Student: The target is bacterial large ribosomal subunit protein uL1, with the sequence MKRGKKYLTSLRIFDVKKTYPLQEAISLAKQTQVAKFDATVECAFHLNLDLKKVDQNLRGALVLPHGTGKVLKVAVLAKGEQAKQAQEAQADYVGDQDLIDKIAKNWFDFDVLVATPEMMPQLSKLGRLLGPKGLMPNPKTGTVTNDVLQAVKEIKNGKIEYRLDKSGNIHTILGKVSFDEAKLLENLKTLYLQLMAVKPRTVKGTYIKSVTISTTMAPGIKIDPVTISQ
The binder is an 88-residue minibinder, and the starting template is MSRRRRRRIRRLAREFLRIFRDNDEDDFQREMSRVAADAEDDDIEWAFALVFLELTEDRYEEYADRFLRWMRRRRRRQRRRRRRRRRR

A model of the two together, with the target as the first chain:
Amino acid sequence: MKRGKKYLTSLRIFDVKKTYPLQEAISLAKQTQVAKFDATVECAFHLNLDLKKVDQNLRGALVLPHGTGKVLKVAVLAKGEQAKQAQEAQADYVGDQDLIDKIAKNWFDFDVLVATPEMMPQLSKLGRLLGPKGLMPNPKTGTVTNDVLQAVKEIKNGKIEYRLDKSGNIHTILGKVSFDEAKLLENLKTLYLQLMAVKPRTVKGTYIKSVTISTTMAPGIKIDPVTISQ
Amino acid sequence: MSRRRRRRIRRLAREFLRIFRDNDEDDFQREMSRVAADAEDDDIEWAFALVFLELTEDRYEEYADRFLRWMRRRRRRQRRRRRRRRRR
């Protein structure tokens, strides 16, 4: 991939091989922004985990204290009182079999799908459509639940999902470049604490190998993990 | 959800996964009925959702179809039992 002039200029501001304290790394990420719009700030945790081991294949969710800056469309599969609660939480779409039938006809005008356990067997028949798109509801991320009111509120308030990839990395959104540095810092610390809390007991050696923060199309900035815990 | 209920649901999910992997349709129906004889419907629905975490996408539809057929038969049996009680 050919790198643009703005990307190469950002390499003059910092050393890509050096690790930086958390606050300095966040400041550098905002200074090295390449995009002309309000770019997404992302974080990658390289973990010492083997996804082939069942207890080390991390997947979960958390609500960032300052949100992500994104407005998400939420679809809810529920019946009866739970459908009413989803409407009260201002879910963008609420339905049952009628919504499943729309999805089966390639309708995907939503960012997140929440389902009650009751609805899961019917929805699971569409796994080939939903799975590759990452839209399949999951108990581990809280998108399968009877408490649909809380689920919709959490998603609208900045819930993120994380999943270990084949390379041992977890990639998440932390917010927008326009966020105050303090907001990005607190979001990252919250994610860090979550990952420490779910550390598998079977991990040998250093758990977090590296932490990198970046904005869209900008170079990654390595963060010294010790400075995150402070 | 209580820790006891969570453990019960996980145990049920492990049984569902084993039954699905090890059995044809007729044996699936029989084994599901045996394992879930005293289970609450809410726990059964949660257990179904947990099995999903252990399946590859190419098995989703088959598992869902077998489960839905079993659930429909189970609900018919429950309605017949309630109707018989009412008459007595």
């Amino acid at each position: 991939m050919k790198r643009g002039k703005k990307y190469l200029t950002s390499l003059r501001i910092f050393d890509v091989k050096k690790t930086y304290p958390l606050q300095e790394a966040i400041s550098l990420a905002k200074q090295t922004q390449v995009a002309k719009f309000d770019a997404t700030v992302e974080c990658a945790f390289h973990l010492n985990l083997d996804l082939k081991k069942v207890d080390q294949n991390l997947r979960g969710a958390l609500v960032l204290p300052h949100g992500t800056g994104k407005v998400l469309k939420v679809a809810v599969l529920a019946k009866g009182e739970q459908a009413k609660q989803a409407q009260e939480a201002q879910a963008d779409y609420v339905g049952d079999q009628d919504l499943i039938d729309k999805i089966a006809k390639n309708w995907f005008d939503f960012d997140v799908l929440v389902a009650t356990p009751e609805m899961m067997p019917q929805l699971s028949k569409l796994g080939r459509l939903l799975g590759p798109k990452g839209l399949m509801p999951n108990p581990k991320t809280g998108t399968v639940t009877n408490d649909v009111l809380q689920a919709v509120k959490e998603i609208k308030n900045g819930k993120i999902e994380y999943r270990l990839d084949k390379s041992g990395n977890i990639h998440t959104i932390l917010g927008k470049v326009s966020f105050d540095e303090a907001k990005l810092l607190e979001n990252l610390k919250t994610l860090y604490l979550q990952l420490m809390a779910v550390k598998p007991r079977t991990v040998k050696g250093t758990y977090i190998k590296s932490v990198t923060i970046s904005t869209t199309m900008a170079p990654g900035i390595k963060i010294d993990p010790v400075t995150i815990s402070q | 959800m209580s820790r006891r209920r969570r453990r019960r649901i996980r145990r049920l999910a492990r049984e569902f996964l084993r039954i699905f992997r090890d059995n044809d349709e007729d044996d699936f129906q029989r084994e599901m009925s045996r394992v879930a004889a005293d289970a609450e419907d809410d726990d059964i629905e949660w257990a179904f959702a947990l099995v999903f975490l252990e399946l590859t996408e190419d098995r989703y539809e088959e598992y869902a179809d077998r489960f839905l057929r079993w659930m429909r038969r189970r609900r018919r049996r429950q309605r017949r039992r309630r109707r018989r009680r009412r008459r007595r």
Structures and outcomes alike are computed, and no experiment has tested any of them. What does the mutant F52E/E61D do, with F52 on the binder's helix 3 and E61 on its helix 4?

Tutor: It is predicted to impair binding severely, so the template stays as it is. F52 sits against the target's S124 and M136; E52 keeps only a hydrogen bond to S124. Position 61 grazes the target's S124 and K125 before and after. Probably a charged side chain is a poor replacement for an aromatic ring beside M136, though the pair isn't separated here.

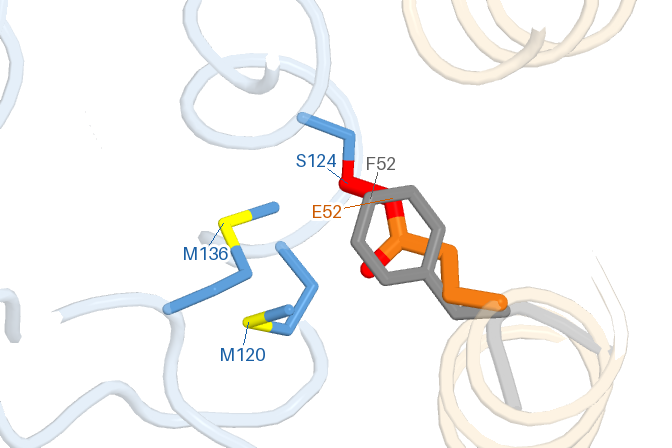
F52E, with the old side chain in gray, the new one in orange, and the target's M120, S124 and M136 in blue. Throughout, dashed lines are the polar contacts of just the one model drawn; the text goes by what most predictions agree on, which may be fewer bonds.

Student: Next is Y60R/F67L, both on helix 4. How does it fare?

Tutor: This mutant is predicted to impair binding, and neither substitution is kept. Y60 rests on the target's G127, whereas R60 only brushes S124 and M136. F67 covers the target's P121, and L67 has no lasting contact. On helix 3, F48 loses M120 and S124 and F52 loses M136, while W46 gains P139 and A49 gains P117 and M120. One likely factor is arginine's positive charge, which arrives near the target's own K125 and R128.

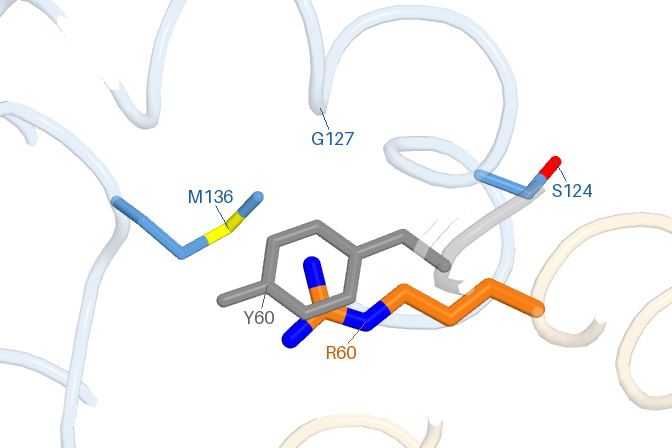
Y60R beside the target's S124, G127 and M136.

Student: What about E57D/L68Q, again on helix 4?

Tutor: Binding is predicted to be impaired, so E57 and L68 remain. E57 lies against the target's G131 and P132, and D57 touches nothing steadily. L68 covers the target's P121 and Q122; Q68 keeps P121 and adds a hydrogen bond to K125. F48 also loses M120, despite small gains by W46, A49 and L53. Perhaps the new polar contact doesn't repay the lost packing, but the two substitutions can't be told apart.

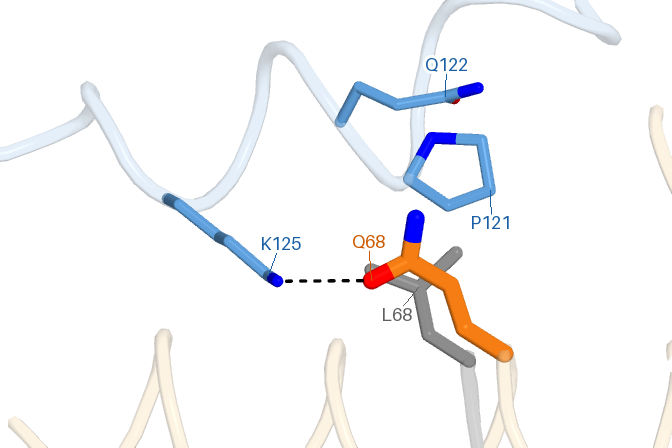
L68Q beside the target's P121, Q122 and K125.

Student: E45H/A49W changes two helix 3 positions. Does the larger side chain at 49 matter?

Tutor: Together, the substitutions are predicted to impair binding badly, and the template is unchanged. H45 keeps E45's contacts with the target's P117 and E118. W49 presses on M120, N138, P139 and V144, where A49 makes only light contact. The binder also gains a D42 hydrogen bond to N146 and an R75 salt bridge with E118, yet L50 loses P139 and Y60 loses G127. Tryptophan's bulk may be pushing neighbours out of place, so extra contacts needn't mean a better predicted fit.

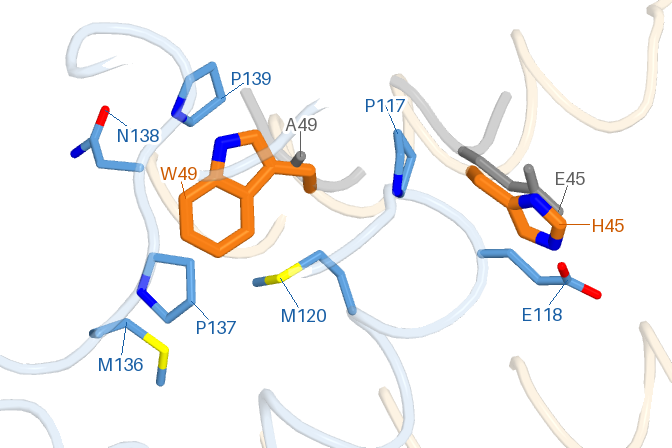
A49W and E45H beside the target's P117, E118, M120, M136, P137, N138 and P139.

Student: And A49R/L68M, which puts arginine at 49 and methionine at 68?

Tutor: That mutant is predicted to impair binding strongly, and it is set aside. In the template, A49 lightly touches the target's M120, P139 and V144, and L68 covers P121 and Q122. The model finds no reliable placement for the mutant, so there are no new contacts to compare. A long, charged side chain may not suit the close quarters at 49, but L68M could contribute too.

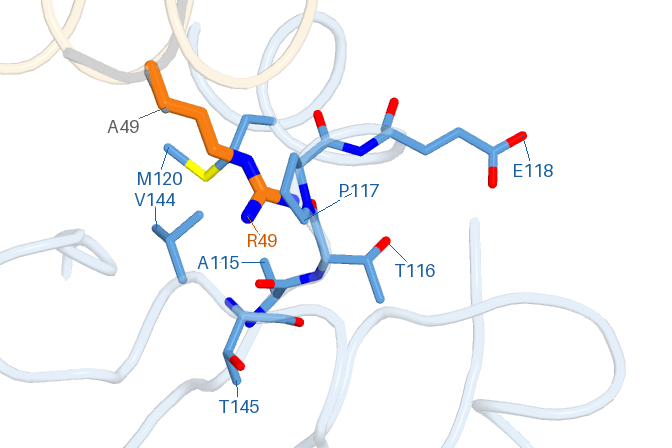
A49R, laid onto the earlier design's pose, near the target's A115, T116, P117, E118, M120, V144 and T145.

Student: Now E40S/D58E, one in a loop and one on helix 4?

Tutor: Binding is predicted to stay about the same, so the template is retained. Position 40 has no steady target contact with either residue. D58 and E58 both just reach the target's R128, and A49 gains contact with M120. The likely reason for so little change is that D58E preserves the negative charge, while E40S lies away from the interface.

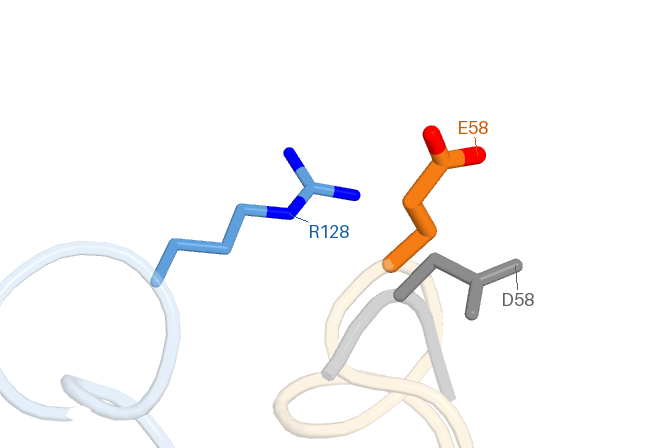
D58E beside the target's R128.

Student: N23A/D65N pairs a loop position with one on helix 4. What happens when D65 loses its charge?

Tutor: The mutant is predicted to improve binding, and both substitutions enter the template. Position 23 doesn't touch the target before or after. D65 forms a salt bridge with the target's K125, which N65 merely grazes. Elsewhere, A49 gains M120 and L53 gains N138, but F48 loses M120. These contacts don't clearly explain the gain; at most, they suggest that this salt bridge is dispensable.

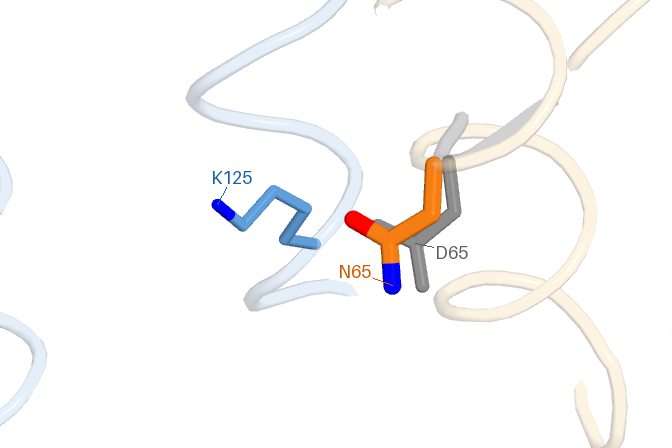
D65N beside the target's K125.

Student: With A23 and N65 in place, what does W46Y/F52I do on helix 3?

Tutor: It leaves predicted binding essentially unchanged, so W46 and F52 stay. W46 spans the target's P117, V144 and T145, but Y46 keeps only P117. I52 loses M136 and just touches S124, and F48 also lets go of S124. In return, D58 forms a salt bridge with R128 and Y60 reaches S124. Those gains may offset the losses, with tyrosine still offering an aromatic ring to P117.

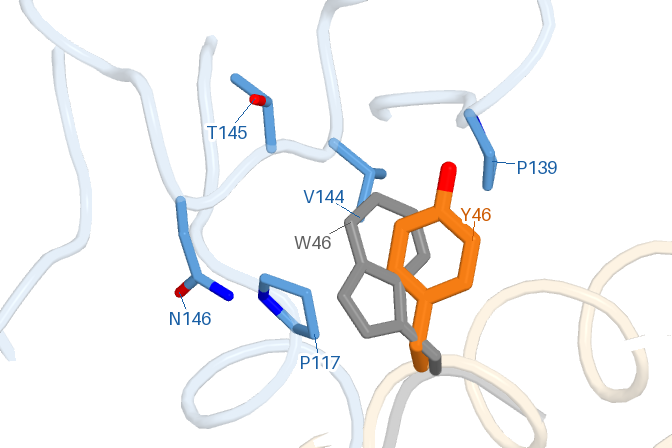
W46Y beside the target's P117, P139, V144, T145 and N146.

Student: E45Q/E57S removes a negative charge from each helix. Is that noticeable?

Tutor: Hardly: predicted binding is about the same, and the template doesn't change. Q45 retains contact with the target's P117 and E118, just as E45 does. At 57, glutamate and serine alike only skim R128. It seems that neither charge contributes much in this context.

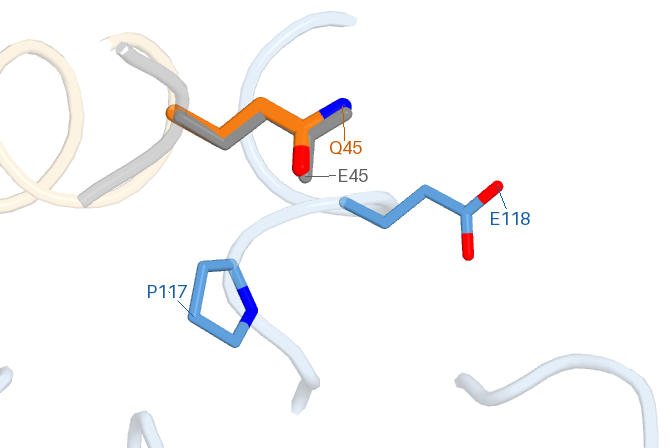
E45Q beside the target's P117 and E118.

Student: What if 45 becomes positive, in E45R/L50V?

Tutor: This combination is predicted to impair binding, so E45 and L50 are retained. R45 still meets the target's P117 and E118, and V50 still meets P139. The listed contacts therefore don't explain the loss. Valine's smaller side chain may fill the space by P139 less well, but R45 could equally be responsible. Opposite charges at R45 and E118 bring no predicted benefit here.

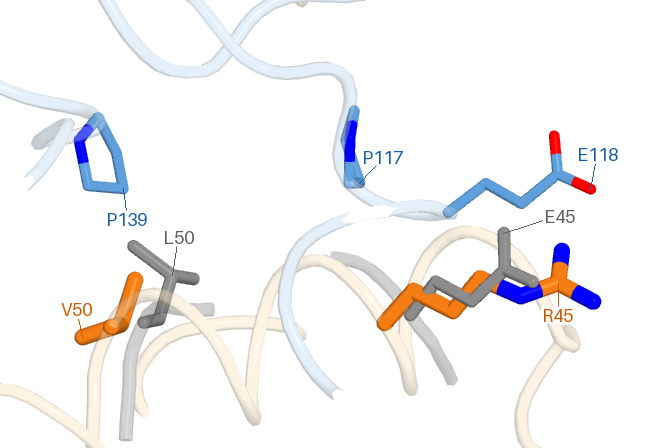
E45R and L50V beside the target's P117, E118 and P139.

Student: E45L/F52H makes 45 nonpolar and 52 more polar. Which way does that go?

Tutor: The pair is predicted to improve binding, and L45 and H52 both join the template. L45 keeps the target's P117 and E118 and adds P121. H52 still packs against S124 and gains a hydrogen bond to it, but gives up M136. F48 regains M120, L53 adds K140 and E57 adds G131, while A49 loses M120. Leucine probably suits the proline-lined patch better than glutamate does, though the share due to each substitution is unknown.

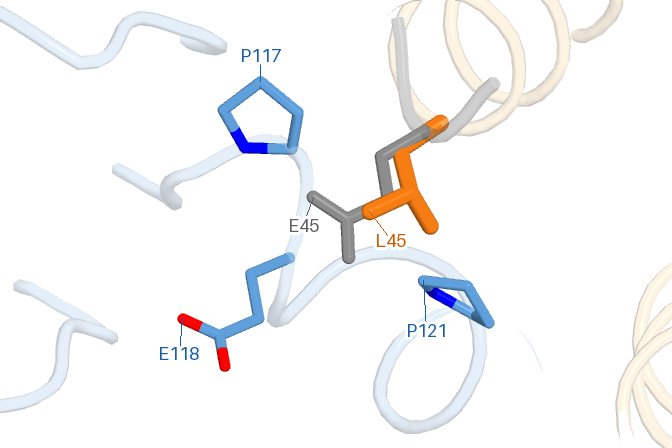
E45L beside the target's P117, E118 and P121.

Student: From that template, how does E54P/E61K behave, with 54 on helix 3 and 61 on helix 4?

Tutor: It is predicted to impair binding severely, and neither substitution is taken up. E54 has no steady target contact, but E61 lies against the target's K125 and forms a salt bridge with R128. The mutant has no dependable modelled placement, so its own contacts are unknown. Either a proline within a helix or a positive charge facing K125 and R128 could plausibly be at fault.

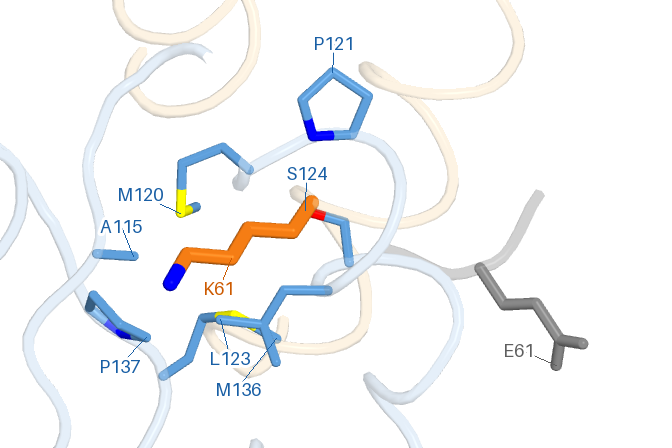
E61K, laid onto the earlier design's pose, near the target's A115, M120, P121, L123, S124, M136 and P137.

Student: F48A/L50A trims two large helix 3 side chains. What follows?

Tutor: Binding is predicted to be greatly impaired, so F48 and L50 stay. F48 covers the target's M120, P121 and S124, and L50 covers P139; neither alanine keeps a steady contact. L45 loses P121, and H52 swaps its S124 contacts for a hydrogen bond to the backbone of P137. A49 and E57 pick up M120 and P132. Alanine is probably too small to fill either space.

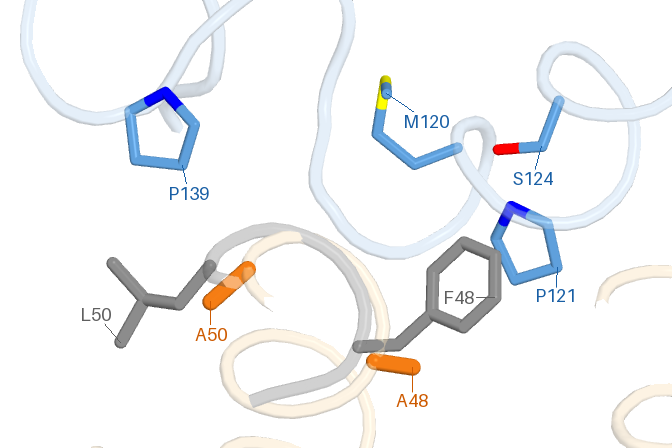
F48A and L50A beside the target's M120, P121, S124 and P139.

Student: Would a polar ring do at 48, as in F48H/H52S?

Tutor: Not in this mutant, which is predicted to impair binding strongly and leaves the template untouched. H48 still lies on the target's M120 and P121, with a hydrogen bond to S124 in place of packing. S52 keeps the hydrogen bond to S124 but loses the packing there. Histidine is more polar than phenylalanine, which may suit this spot less well, but H52S clouds the comparison.

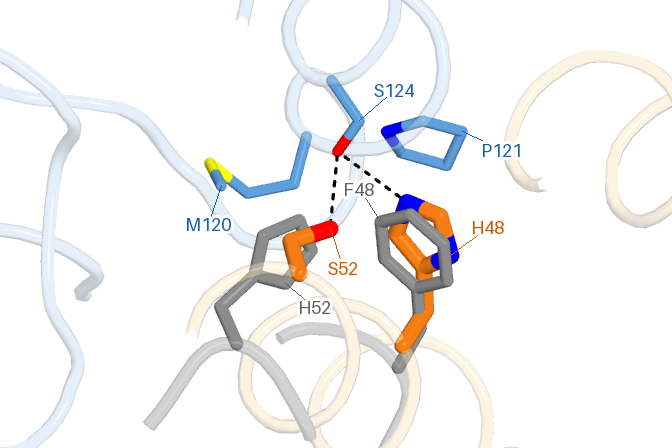
F48H and H52S beside the target's M120, P121 and S124.

Student: H52L/Y60L puts leucine on both helices. What does that change?

Tutor: Very little: predicted binding is about the same, and H52 and Y60 remain in the template. L52 still packs on the target's S124, without the hydrogen bond. L60 keeps G127 and loses M136, while F48 loses M120 and L68 loses K125. Leucine's nonpolar bulk may preserve enough packing at both positions.

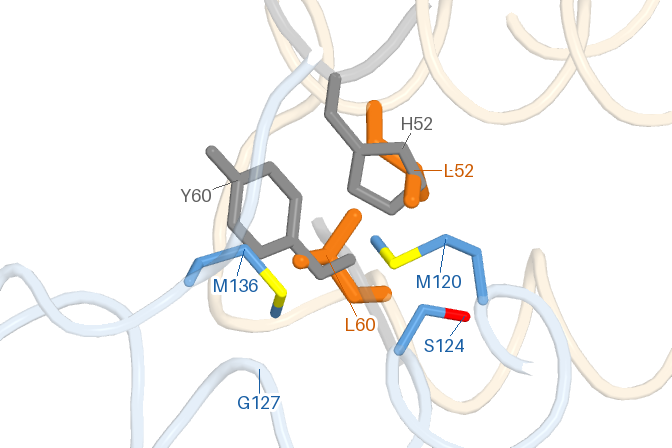
Y60L and H52L beside the target's M120, S124, G127 and M136.

Student: F48H comes back with a new partner in F48H/L53Y. Same question?

Tutor: Again the mutant is predicted to impair binding severely, so F48 and L53 are kept. H48 makes the same contacts as before: the target's M120 and P121, plus a hydrogen bond to S124. Y53 holds N138 but drops K140. Y60 loses M136 and E61 loses K125, while H52 gains M136 and E57 gains P132. Since F48H sits in two poor mutants with different partners, it is a reasonable suspect, though it is never tried alone.

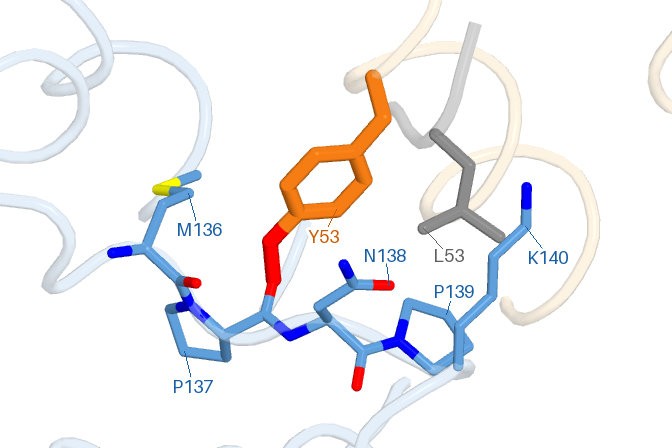
L53Y beside the target's M136, P137, N138, P139 and K140.

Student: Y60L also returns, now in Y60L/A64K on helix 4. What is the result?

Tutor: A large predicted impairment of binding, and the template holds. Y60 touches the target's G127 and M136, and A64 touches S124 and K125. No trustworthy arrangement emerges for the mutant, so its contacts can't be read. Because Y60L is tolerated alongside H52L, suspicion falls on A64K, which sets a positive charge near K125, but the two aren't isolated.

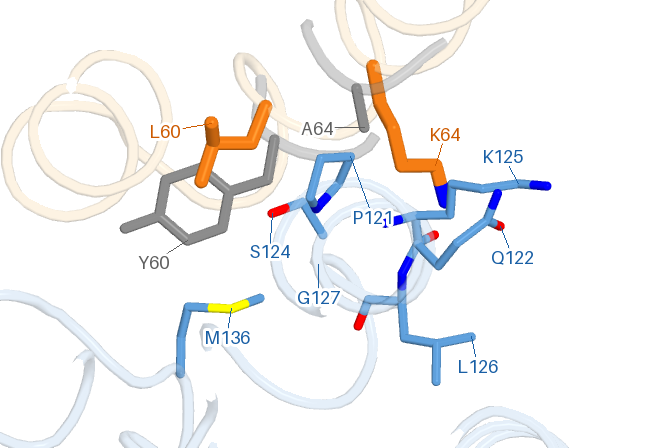
A64K and Y60L, laid onto the earlier design's pose, near the target's P121, Q122, S124, K125, L126, G127 and M136.

Student: And L45F/A64V, which enlarges one side chain on each helix?

Tutor: The mutant is predicted to impair binding, so L45 and A64 stay. F45 keeps the target's P117, E118 and P121, and V64 keeps S124 and K125. D42 gains a hydrogen bond to N146, but E57 loses G131, Y60 loses M136 and E61 loses K125. The added bulk may shift helix 4 slightly, though either substitution could be the cause.

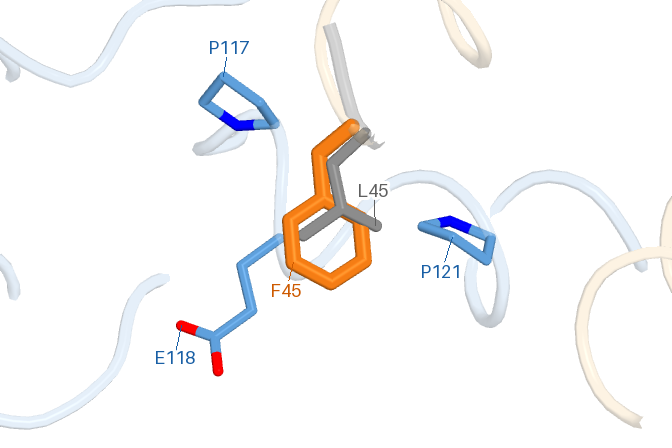
L45F beside the target's P117, E118 and P121.

Student: Which design is best overall, then?

Tutor: The template carrying N23A, D65N, E45L and F52H, which is predicted to bind far better than the starting design. Its sequence is MSRRRRRRIRRLAREFLRIFRDADEDDFQREMSRVAADAEDDDILWAFALVHLELTEDRYEEYANRFLRWMRRRRRRQRRRRRRRRRR

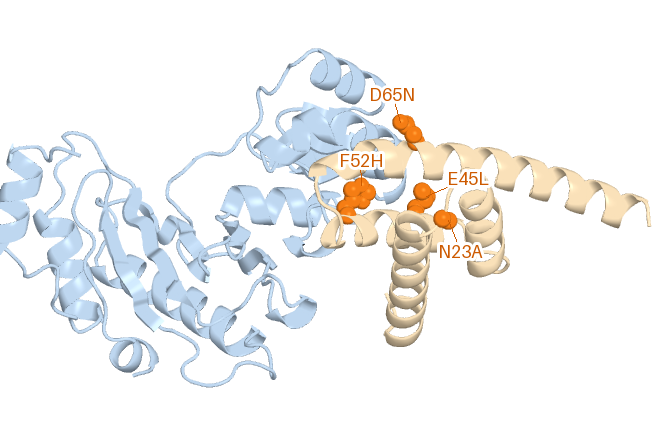
The whole final complex, with the target in pale blue, the binder in pale orange, and the side chains that differ from the start as orange spheres.

Student: What does this target want from a binder?

Tutor: The predictions favor two helices with a largely nonpolar face. On helix 3, L45, W46, F48 and L50 cover the target's prolines, along with M120 and V144. Keep 48 large and aromatic, since alanine and histidine appear only in poor mutants, and keep leucine at 50. At 45, leucine arrives with a gain and glutamine is neutral in place of glutamate, while histidine, arginine and phenylalanine each appear in worse pairs. W46 can apparently become tyrosine at little cost.

Position 49 favors small alanine; tryptophan and arginine both accompany large losses. Position 52, by S124, is more flexible: histidine, isoleucine and leucine appear in neutral or better mutants, but glutamate and serine in poor ones.

On helix 4, the predictions favor leucine at 68, a small residue at 64, and tyrosine or perhaps leucine at 60. Keep glutamate at 61, facing K125 and R128, and avoid adding positive charge on this side. Yet not every salt bridge is needed, as D65N shows. Most of these substitutions were paired, so treat each lesson as a lead rather than a proven rule.